Student: What surface does this minibinder cover on its target, the Actinomycetes UPF0102 protein GXY39_02080?

The target sequence is: MTALADDTGSDAAHDPPQGNPQEVTPGRADPRHTLGEMGEELATRYFRDRGATVLDRNWHCRQGEIDLVVQEPDGVLVGVEVKTRRGLGFGEPVEAVTPRKLRRLRRLLASWRSAHPGVEVSDLRLDVVGVLIRPDEPVRLRHVTGVG

The starting binder is: MSEFERELQRMIDEALEKAGKDSEKRAEALEELLEKGFGGYDFKKFSDEQFDTFVRHYAAVDEMIEELEQ

Folding the sequences together gives this model.
């Protein structure tokens, strides 16, 4: 029986890959990275289906990374944290984002806006999207708006 | 079962058949399958149904690898 790793709200997720992929602990770097990419693609489709424009994916600067930057039709710029989990029966796809993580995301979204002055922005918002992927059921998505 | 889903399952079955019974070799074959993206598909181009099917099979293989490495 394998327990899912919980996301404790750490914001050290931007560490660079270390070493040769052939020397990575089995099943750690490649599959989980790719599942995360798939979760982000699902989230991208979700926002587009609701009329938002996806302006950036995996935007990175020295202070960290934002999974998605989207803009709603009314001009609200949204920084999105995407949390992807493979369920073993008891995991929740959406976990609370810590106050520290929220402060970091706010700074990152403001930095993104400063770096893209041609984008007209009516307001800023942070959202979380949880993606639960289980082999035997349709993928589930939960969207929590305005987390901070 | 769609033809796309059957193709994904065939690739899984083939990888396991070629690897034989050794858990380590089975895990390695499945890891290679995931690294290739099965048939080298670009999942960003999938329809919503194909994407859901692909993601679920990818997760199933990832789960099998974890079980084999226990």
């Amino acid at each position: 029986m394998t327990a899912l790793a919980d996301d404790t709200g750490s914001d050290a997720a931007h560490d660079p890959p270390q070493g040769n992929p052939q020397e990575v602990t089995p099943g750690r770097a490649d599959p989980r990275h790719t599942l995360g990419e798939m979760g982000e693609e699902l989230a991208t489709r979700y926002f587009r289906d609701r009329g938002a424009t996806v302006l950036d994916r995996n935007w990175h600067c020295r202070q960290g990374e934002i999974d998605l930057v989207v803009q709603e039709p009314d001009g609200v710029l949204v920084g999105v944290e995407v949390k992807t989990r493979r369920g073993l029966g008891f995991g929740e796809p959406v976990e609370a984002v810590t106050p520290r993580k929220l402060r970091r995301l706010r700074r990152l979204l403001a930095s993104w806006r400063s770096a893209h002055p041609g984008v007209e922005v009516s307001d800023l918002r942070l959202d979380v999207v949880g993606v639960l992927i289980r082999p035997d059921e349709p993928v589930r998505l939960r969207h929590v708006t305005g987390v901070g | 079962m769609s033809e796309f889903e059957r193709e994904l399952q065939r690739m899984i079955d083939e990888a396991l058949e070629k690897a034989g019974k050794d858990s380590e070799k089975r895990a390695e074959a499945l890891e290679e399958l995931l690294e290739k993206g099965f048939g080298g598909y670009d999942f960003k181009k999938f329809s919503d149904e194909q994407f859901d099917t692909f993601v679920r099979h990818y997760a199933a293989v990832d789960e099998m690898i974890e079980e084999l490495e226990q």

Tutor: It covers a target helix running from Pro31 past Met38 and Leu42 to Arg45, along with Arg86 and the stretch from Ile133 to Val139. The binder uses mainly its third helix and the preceding loop. Every structure and verdict on binding here is computed, not measured. Each round alters the current lead, and only improvements carry forward.

Student: Does binding survive glutamate in place of Asp48 intact?

Tutor: No, it is predicted to weaken greatly. Asp48, on the third helix, forms a salt bridge with target Arg45, despite the like charge of target Asp49 nearby. Glutamate holds no lasting contact, and the binder shifts. The charge is the same, so the extra length is probably at fault.

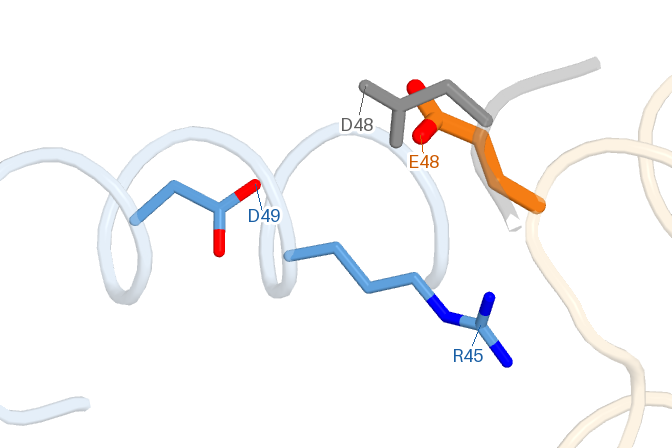
Glutamate (orange) in place of binder Asp48 (gray), with target Arg45 and Asp49 (blue). Here and below, any dashes link polar atoms that lie close in one sampled model; the discussion ignores those that don't recur across predictions.

Student: Is binding better with tryptophan in place of Tyr58, or not?

Tutor: Not better; about unchanged in the prediction. Tyr58, midway along the third helix, lies against target Pro31, Thr34, Leu35 and Met38 and hydrogen-bonds to Thr34. Tryptophan gives up that bond and Leu35 but keeps the rest, which seems to suffice.

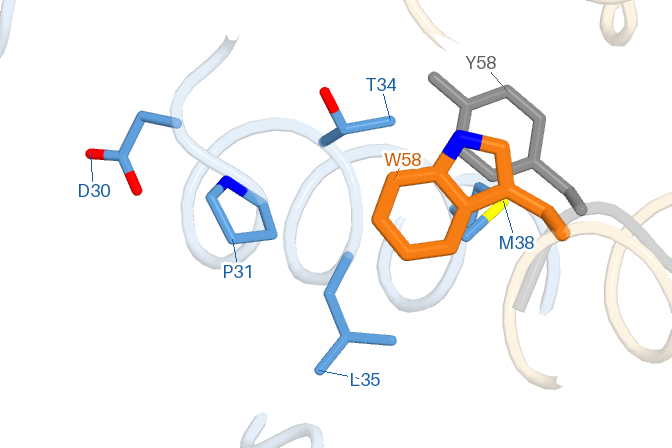
Tryptophan in place of binder Tyr58, with target Pro31, Thr34, Leu35 and Met38.

Student: Is the variant with valine in place of Ala59 a stronger binder than the current lead?

Tutor: No, it is modelled as equivalent. Ala59, on the same helix, touches target Arg86. Valine also reaches target Ile133 and Pro135, but binder Tyr58 loses target Leu35, so gains and losses may cancel.

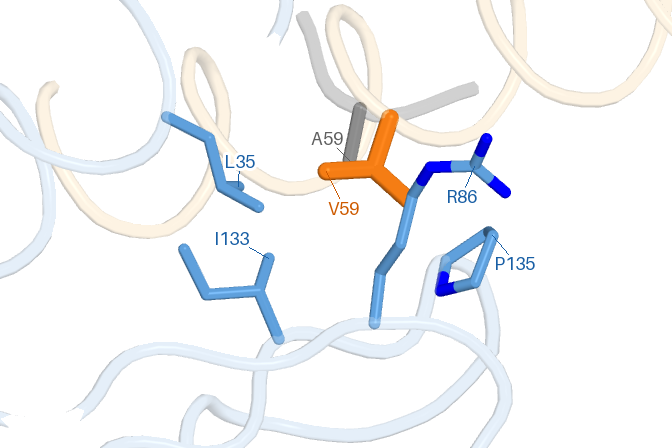
Valine in place of binder Ala59, with target Leu35, Arg86, Ile133 and Pro135.

Student: Does phenylalanine in place of Tyr58 render the binder less effective?

Tutor: Yes, less effective, by prediction. Removing the hydroxyl ends the hydrogen bond to target Thr34, the binder moves, and the ring leaves target Pro31. Tryptophan loses that bond harmlessly, so the movement and the lost proline contact may matter more.

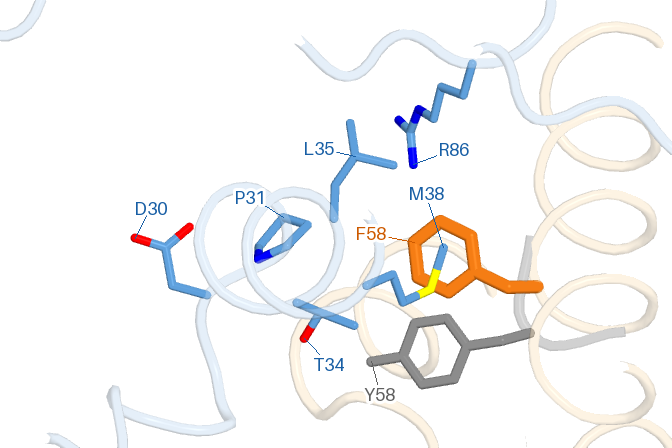
Phenylalanine in place of binder Tyr58, with target Pro31, Thr34, Leu35 and Met38.

Student: Does binding survive methionine in place of Ala59?

Tutor: No, predicted binding falls sharply. Methionine reaches beyond target Arg86 to Ile133, Arg134 and Pro135, but binder Lys44 and Asp52 lose hydrogen bonds to target Arg45 and Val139, respectively. The site seems to accommodate valine, whereas a longer chain disturbs the wider interface.

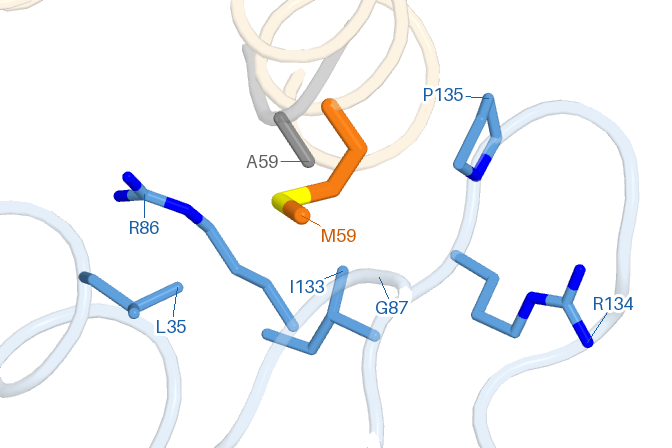
Methionine in place of binder Ala59, with target Arg86, Ile133, Arg134 and Pro135.

Student: Is binding better with tyrosine in place of Phe51, or not?

Tutor: Not better. It is computed to be far worse. Phe51, early in the third helix, nestles among target Met38, Glu41, Leu42 and Arg45. Tyrosine hydrogen-bonds to the target backbone at Met38 and Leu42, but the binder shifts, and its Leu34 and Tyr58 both leave target Pro31. Making room for the hydroxyl apparently costs more than those bonds return.

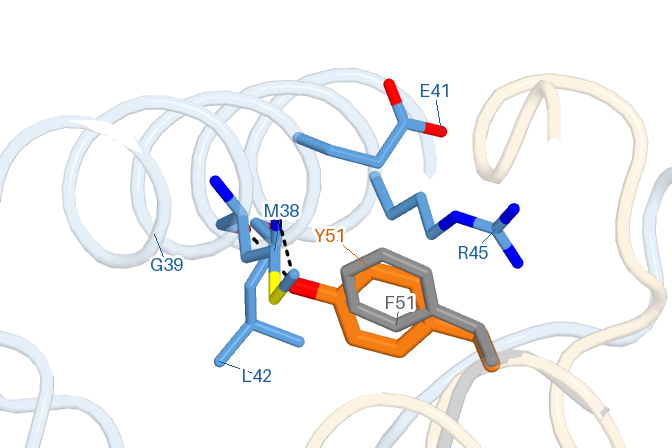
Tyrosine in place of binder Phe51, with the old binder overlaid on the new pose beside target Met38, Glu41, Leu42 and Arg45.

Student: Does glutamate in place of Gln70 make a stronger binder?

Tutor: No, an equivalent one in the model. This is the binder's last residue, and neither side chain settles on the target, so the added charge presumably has little to act on.

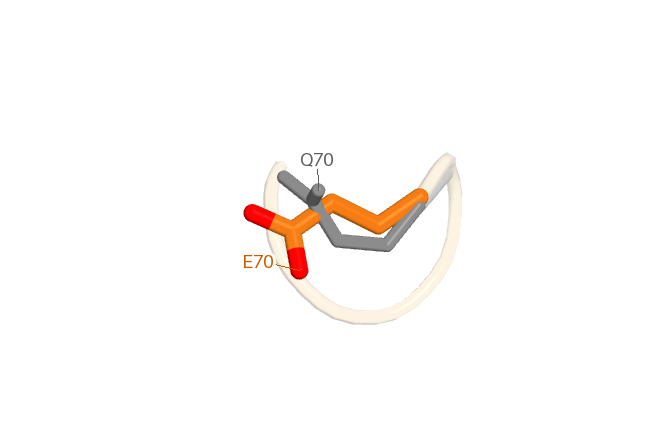
Glutamate in place of binder Gln70, with the old binder overlaid on the new pose and no target residue close enough to draw.

Student: Does alanine in place of Gly40 render the binder less effective?

Tutor: No, it is predicted to be more effective, and this becomes the current lead. Neither residue, in the second helix, keeps contact with the target. Elsewhere, binder Glu31 gains a salt bridge to target Arg28, while binder Glu63 stops resting on target Arg86. Alanine favors helices more than glycine does, so it may help by steadying the fold.

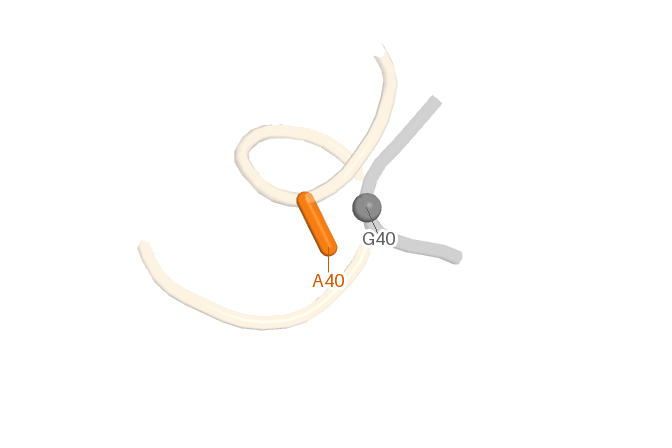
Alanine in place of binder Gly40, with no target residue close enough to draw.

Student: Does binding stay intact with isoleucine in place of Phe43?

Tutor: No, it weakens greatly in the prediction. From the binder's loop, Phe43 spreads over target Glu37, Met38 and Glu41. Isoleucine keeps the backbone hydrogen bond to target Arg45 but loses Glu37, and binder Lys44 and Ser47 shed contacts too. A broad ring probably covers this helix face better than a branched chain.

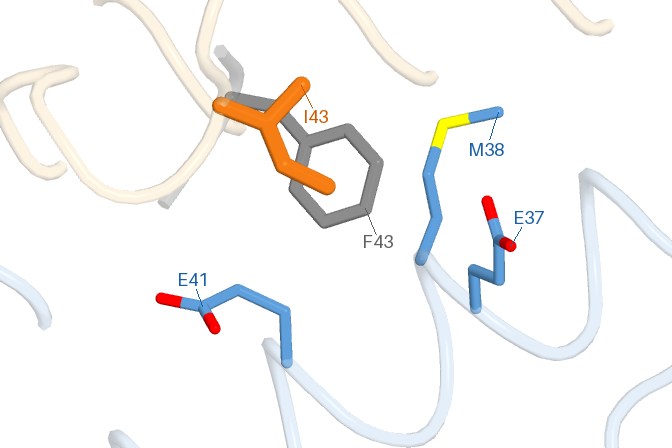
Isoleucine in place of binder Phe43, with the old binder overlaid on the new pose beside target Glu37, Met38 and Glu41.

Student: Is binding better with arginine in place of Phe46, or not?

Tutor: It is expected to be far worse. Both residues bond to target Arg45 through the loop's backbone, but binder Phe43 loses target Glu41 and binder Val55 loses target Val139. Perhaps the nonpolar side chain supports the loop in a way a charged one cannot.

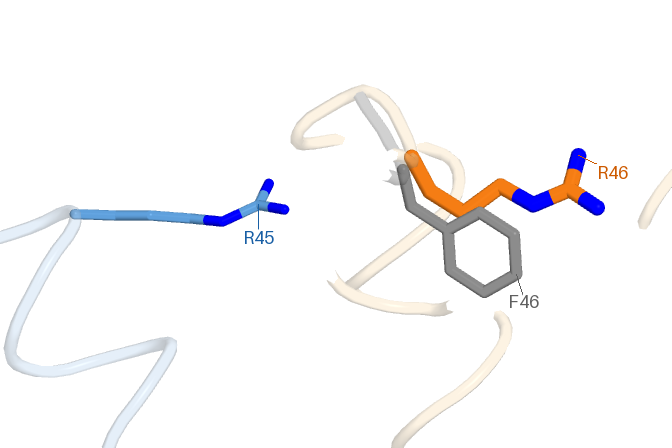
Arginine in place of binder Phe46, with target Arg45.

Student: Is the variant with leucine in place of Phe51 stronger than the current lead?

Tutor: Yes, stronger as modelled, so Leu51 joins Ala40 in the current lead. Leucine keeps target Glu41, Leu42 and Arg45 but releases Met38. The binder resettles, bringing its Val55 onto target Leu42 and its Arg56 onto target Pro138, though other contacts go, including the bridge to target Arg28. Given the tyrosine result, a smaller nonpolar side chain seems to seat the helix better.

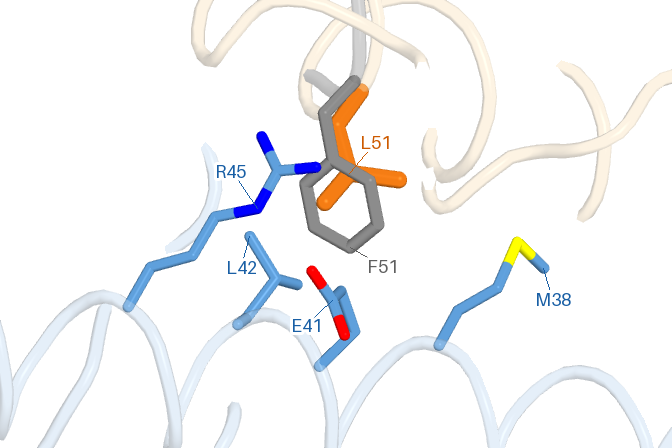
Leucine in place of binder Phe51, with target Met38, Glu41, Leu42 and Arg45.

Student: Does aspartate in place of Phe46 make the binder less effective?

Tutor: Yes, far less effective, by prediction. The backbone bond to target Arg45 remains, but the binder moves and its Val55 leaves target Leu42. Aspartate gains no salt bridge with that arginine. Both charges fare badly here, which suggests that the loss of nonpolar character is the problem.

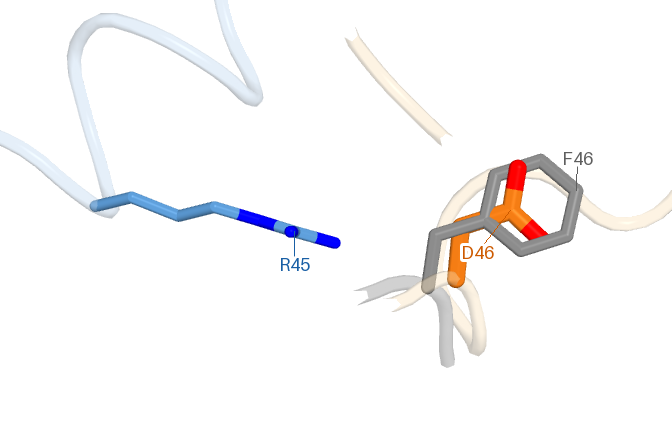
Aspartate in place of binder Phe46, with target Arg45.

Student: In this lead, does binding survive valine in place of Ala59?

Tutor: Yes, predicted binding is intact, though no better. Valine again adds target Ile133 and Pro135 to alanine's contact with Arg86, and binder Tyr58 again loses target Leu35. It looks like the same even trade.

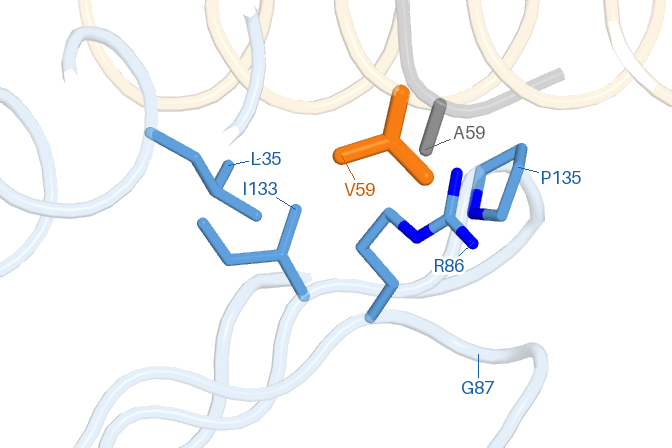
Valine in place of binder Ala59, with target Leu35, Arg86, Gly87, Ile133 and Pro135.

Student: And is binding now better with phenylalanine in place of Tyr58, or not?

Tutor: Not better; about unchanged in the model. In this lead, tyrosine already lacks its hydrogen bond to target Thr34, and phenylalanine keeps target Pro31, Thr34, Leu35 and Met38. Both tolerated replacements here retain the proline contact, which may explain the difference from the earlier phenylalanine round.

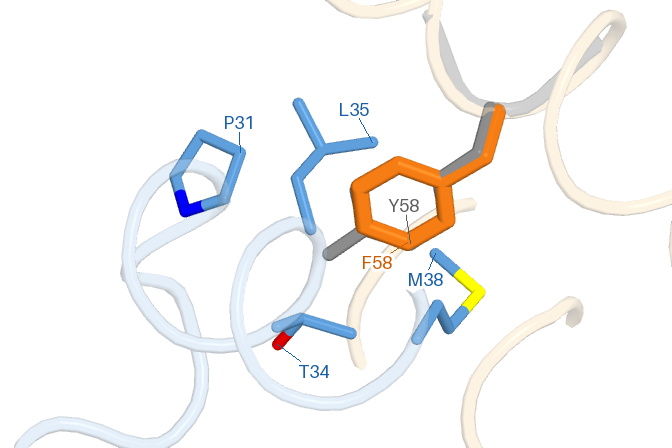
Phenylalanine in place of binder Tyr58, with target Pro31, Thr34, Leu35 and Met38.

Student: Does leucine in place of Phe46 give a stronger binder?

Tutor: No, it is computed to be equivalent. The binder shifts, but the backbone bond to target Arg45 persists. The charged variants keep that bond too, so the likely requirement is a nonpolar side chain, with or without a ring.

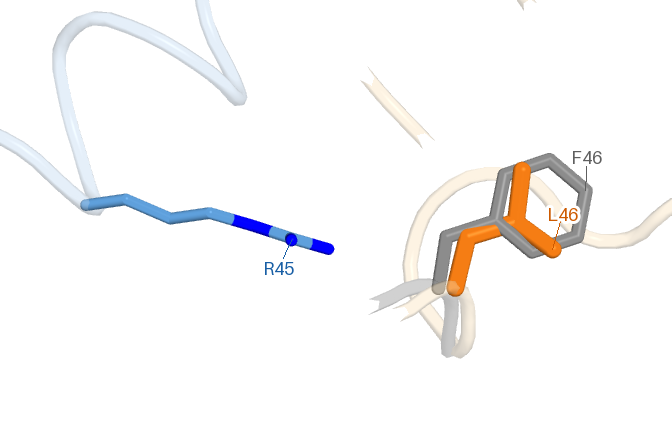
Leucine in place of binder Phe46, with the old binder overlaid on the new pose beside target Arg45.

Student: Does valine in place of Phe54 render the binder less effective?

Tutor: Yes, less effective in the prediction. Phe54 reaches from the third helix to target Met38. Valine finds no stable partner and the binder moves, so it is probably too short to cover the methionine.

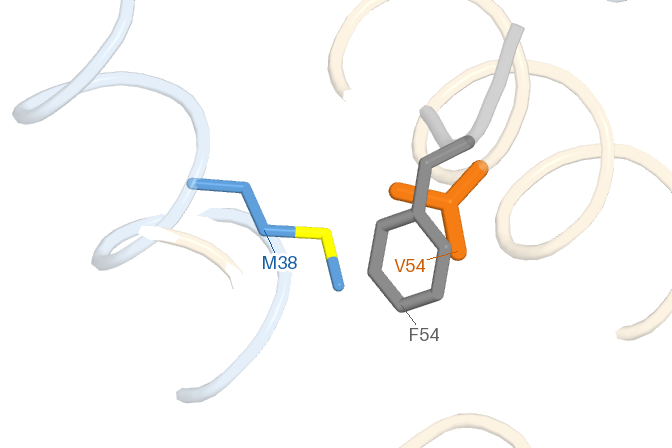
Valine in place of binder Phe54, with target Met38.

Student: Does binding survive glutamate in place of Ser47?

Tutor: Yes, it is expected to stay about the same. Ser47, in the loop, makes a backbone hydrogen bond to target Arg45. The binder shifts and glutamate only grazes that arginine, forming no salt bridge. The contacts don't explain why losing the bond costs so little.

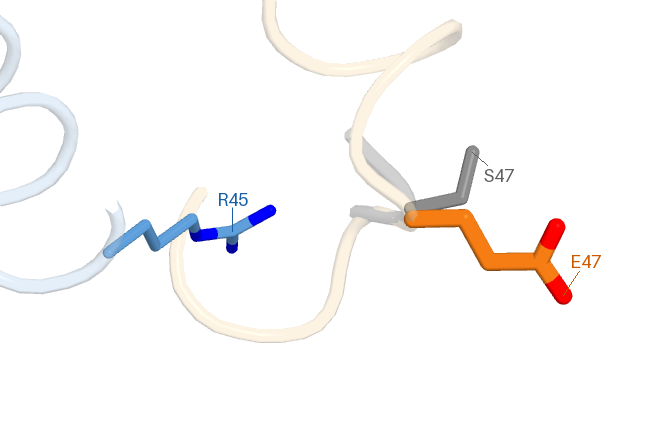
Glutamate in place of binder Ser47, with target Arg45.

Student: Is binding better with aspartate in place of Glu35, or not?

Tutor: Not better; essentially unchanged as modelled. Glu35, on the second helix, just brushes target Gly27, Arg28 and Ala29. Aspartate rests against that arginine and hydrogen-bonds to the alanine's backbone, but the binder moves and its Val55 loses target Leu42, possibly offsetting the gain.

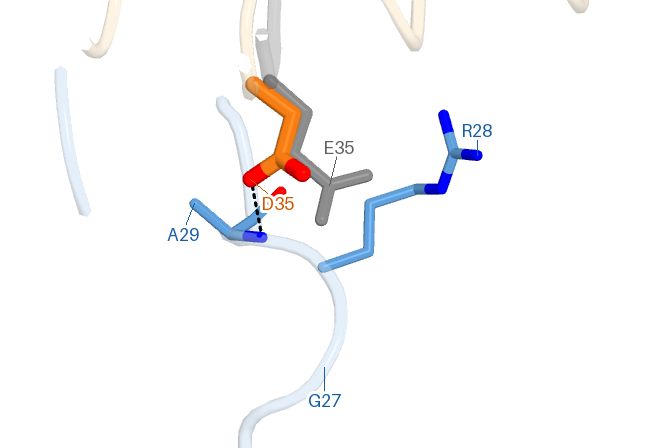
Aspartate in place of binder Glu35, with target Gly27, Arg28 and Ala29.

Student: Is the variant with tryptophan in place of Glu63 a stronger binder?

Tutor: No, equivalent by prediction. Glu63, late in the third helix, touches target Pro135 and forms a salt bridge with target Arg86. Tryptophan merely skims target Arg86 and Gly87 as the binder shifts. The bridge may be dispensable because binder Asp62 and Glu66 also pair with that arginine.

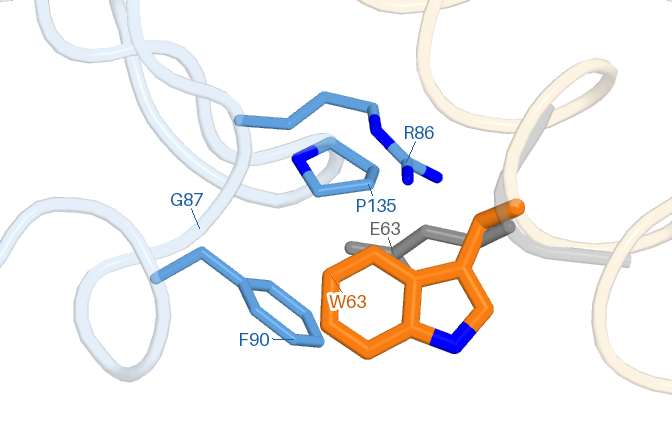
Tryptophan in place of binder Glu63, with target Arg86, Gly87, Phe90 and Pro135.

Student: Which design comes out best overall?

Tutor: The one with alanine in place of Gly40 and leucine in place of Phe51. It is predicted to bind far better than the start, with a confidently modelled interface.

Its sequence is: MSEFERELQRMIDEALEKAGKDSEKRAEALEELLEKGFGAYDFKKFSDEQLDTFVRHYAAVDEMIEELEQ

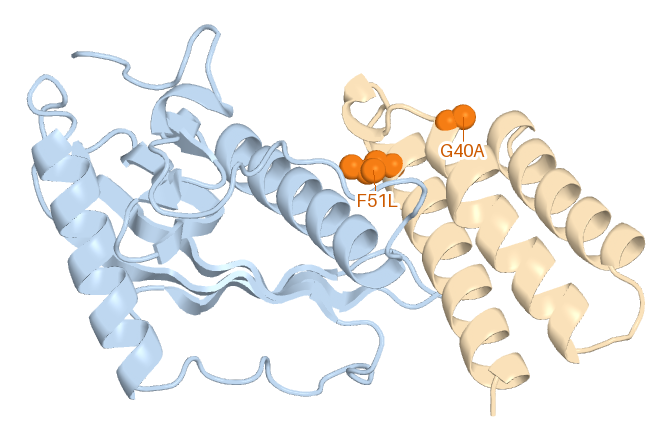
The whole final complex, with the target pale blue, the binder pale orange and the changed binder side chains, Ala40 and Leu51, as orange spheres.

Student: So what does this target want from a binder?

Tutor: The predictions favor well-fitted nonpolar cover for the target helix around Met38 and Leu42. On the binder, that means phenylalanine at 43 and 54, leucine at 51, and an aromatic ring at 58 that reaches target Pro31. They also favor aspartate at 48 to pair with target Arg45, a nonpolar residue at 46 and alanine at 40, the last two probably supporting the binder's own shape.

Binder Asp52, Val55 and Arg56 engage the target stretch from Ile133 to Val139, and binder Asp62 and Glu66 meet target Arg86, though no round tests these positions.

The predictions argue against charge at binder position 46, glutamate at 48, tyrosine at 51, methionine at 59, and smaller branched side chains at 43 or 54. Extra contacts at one position appear to count for little if they unsettle the rest of the interface.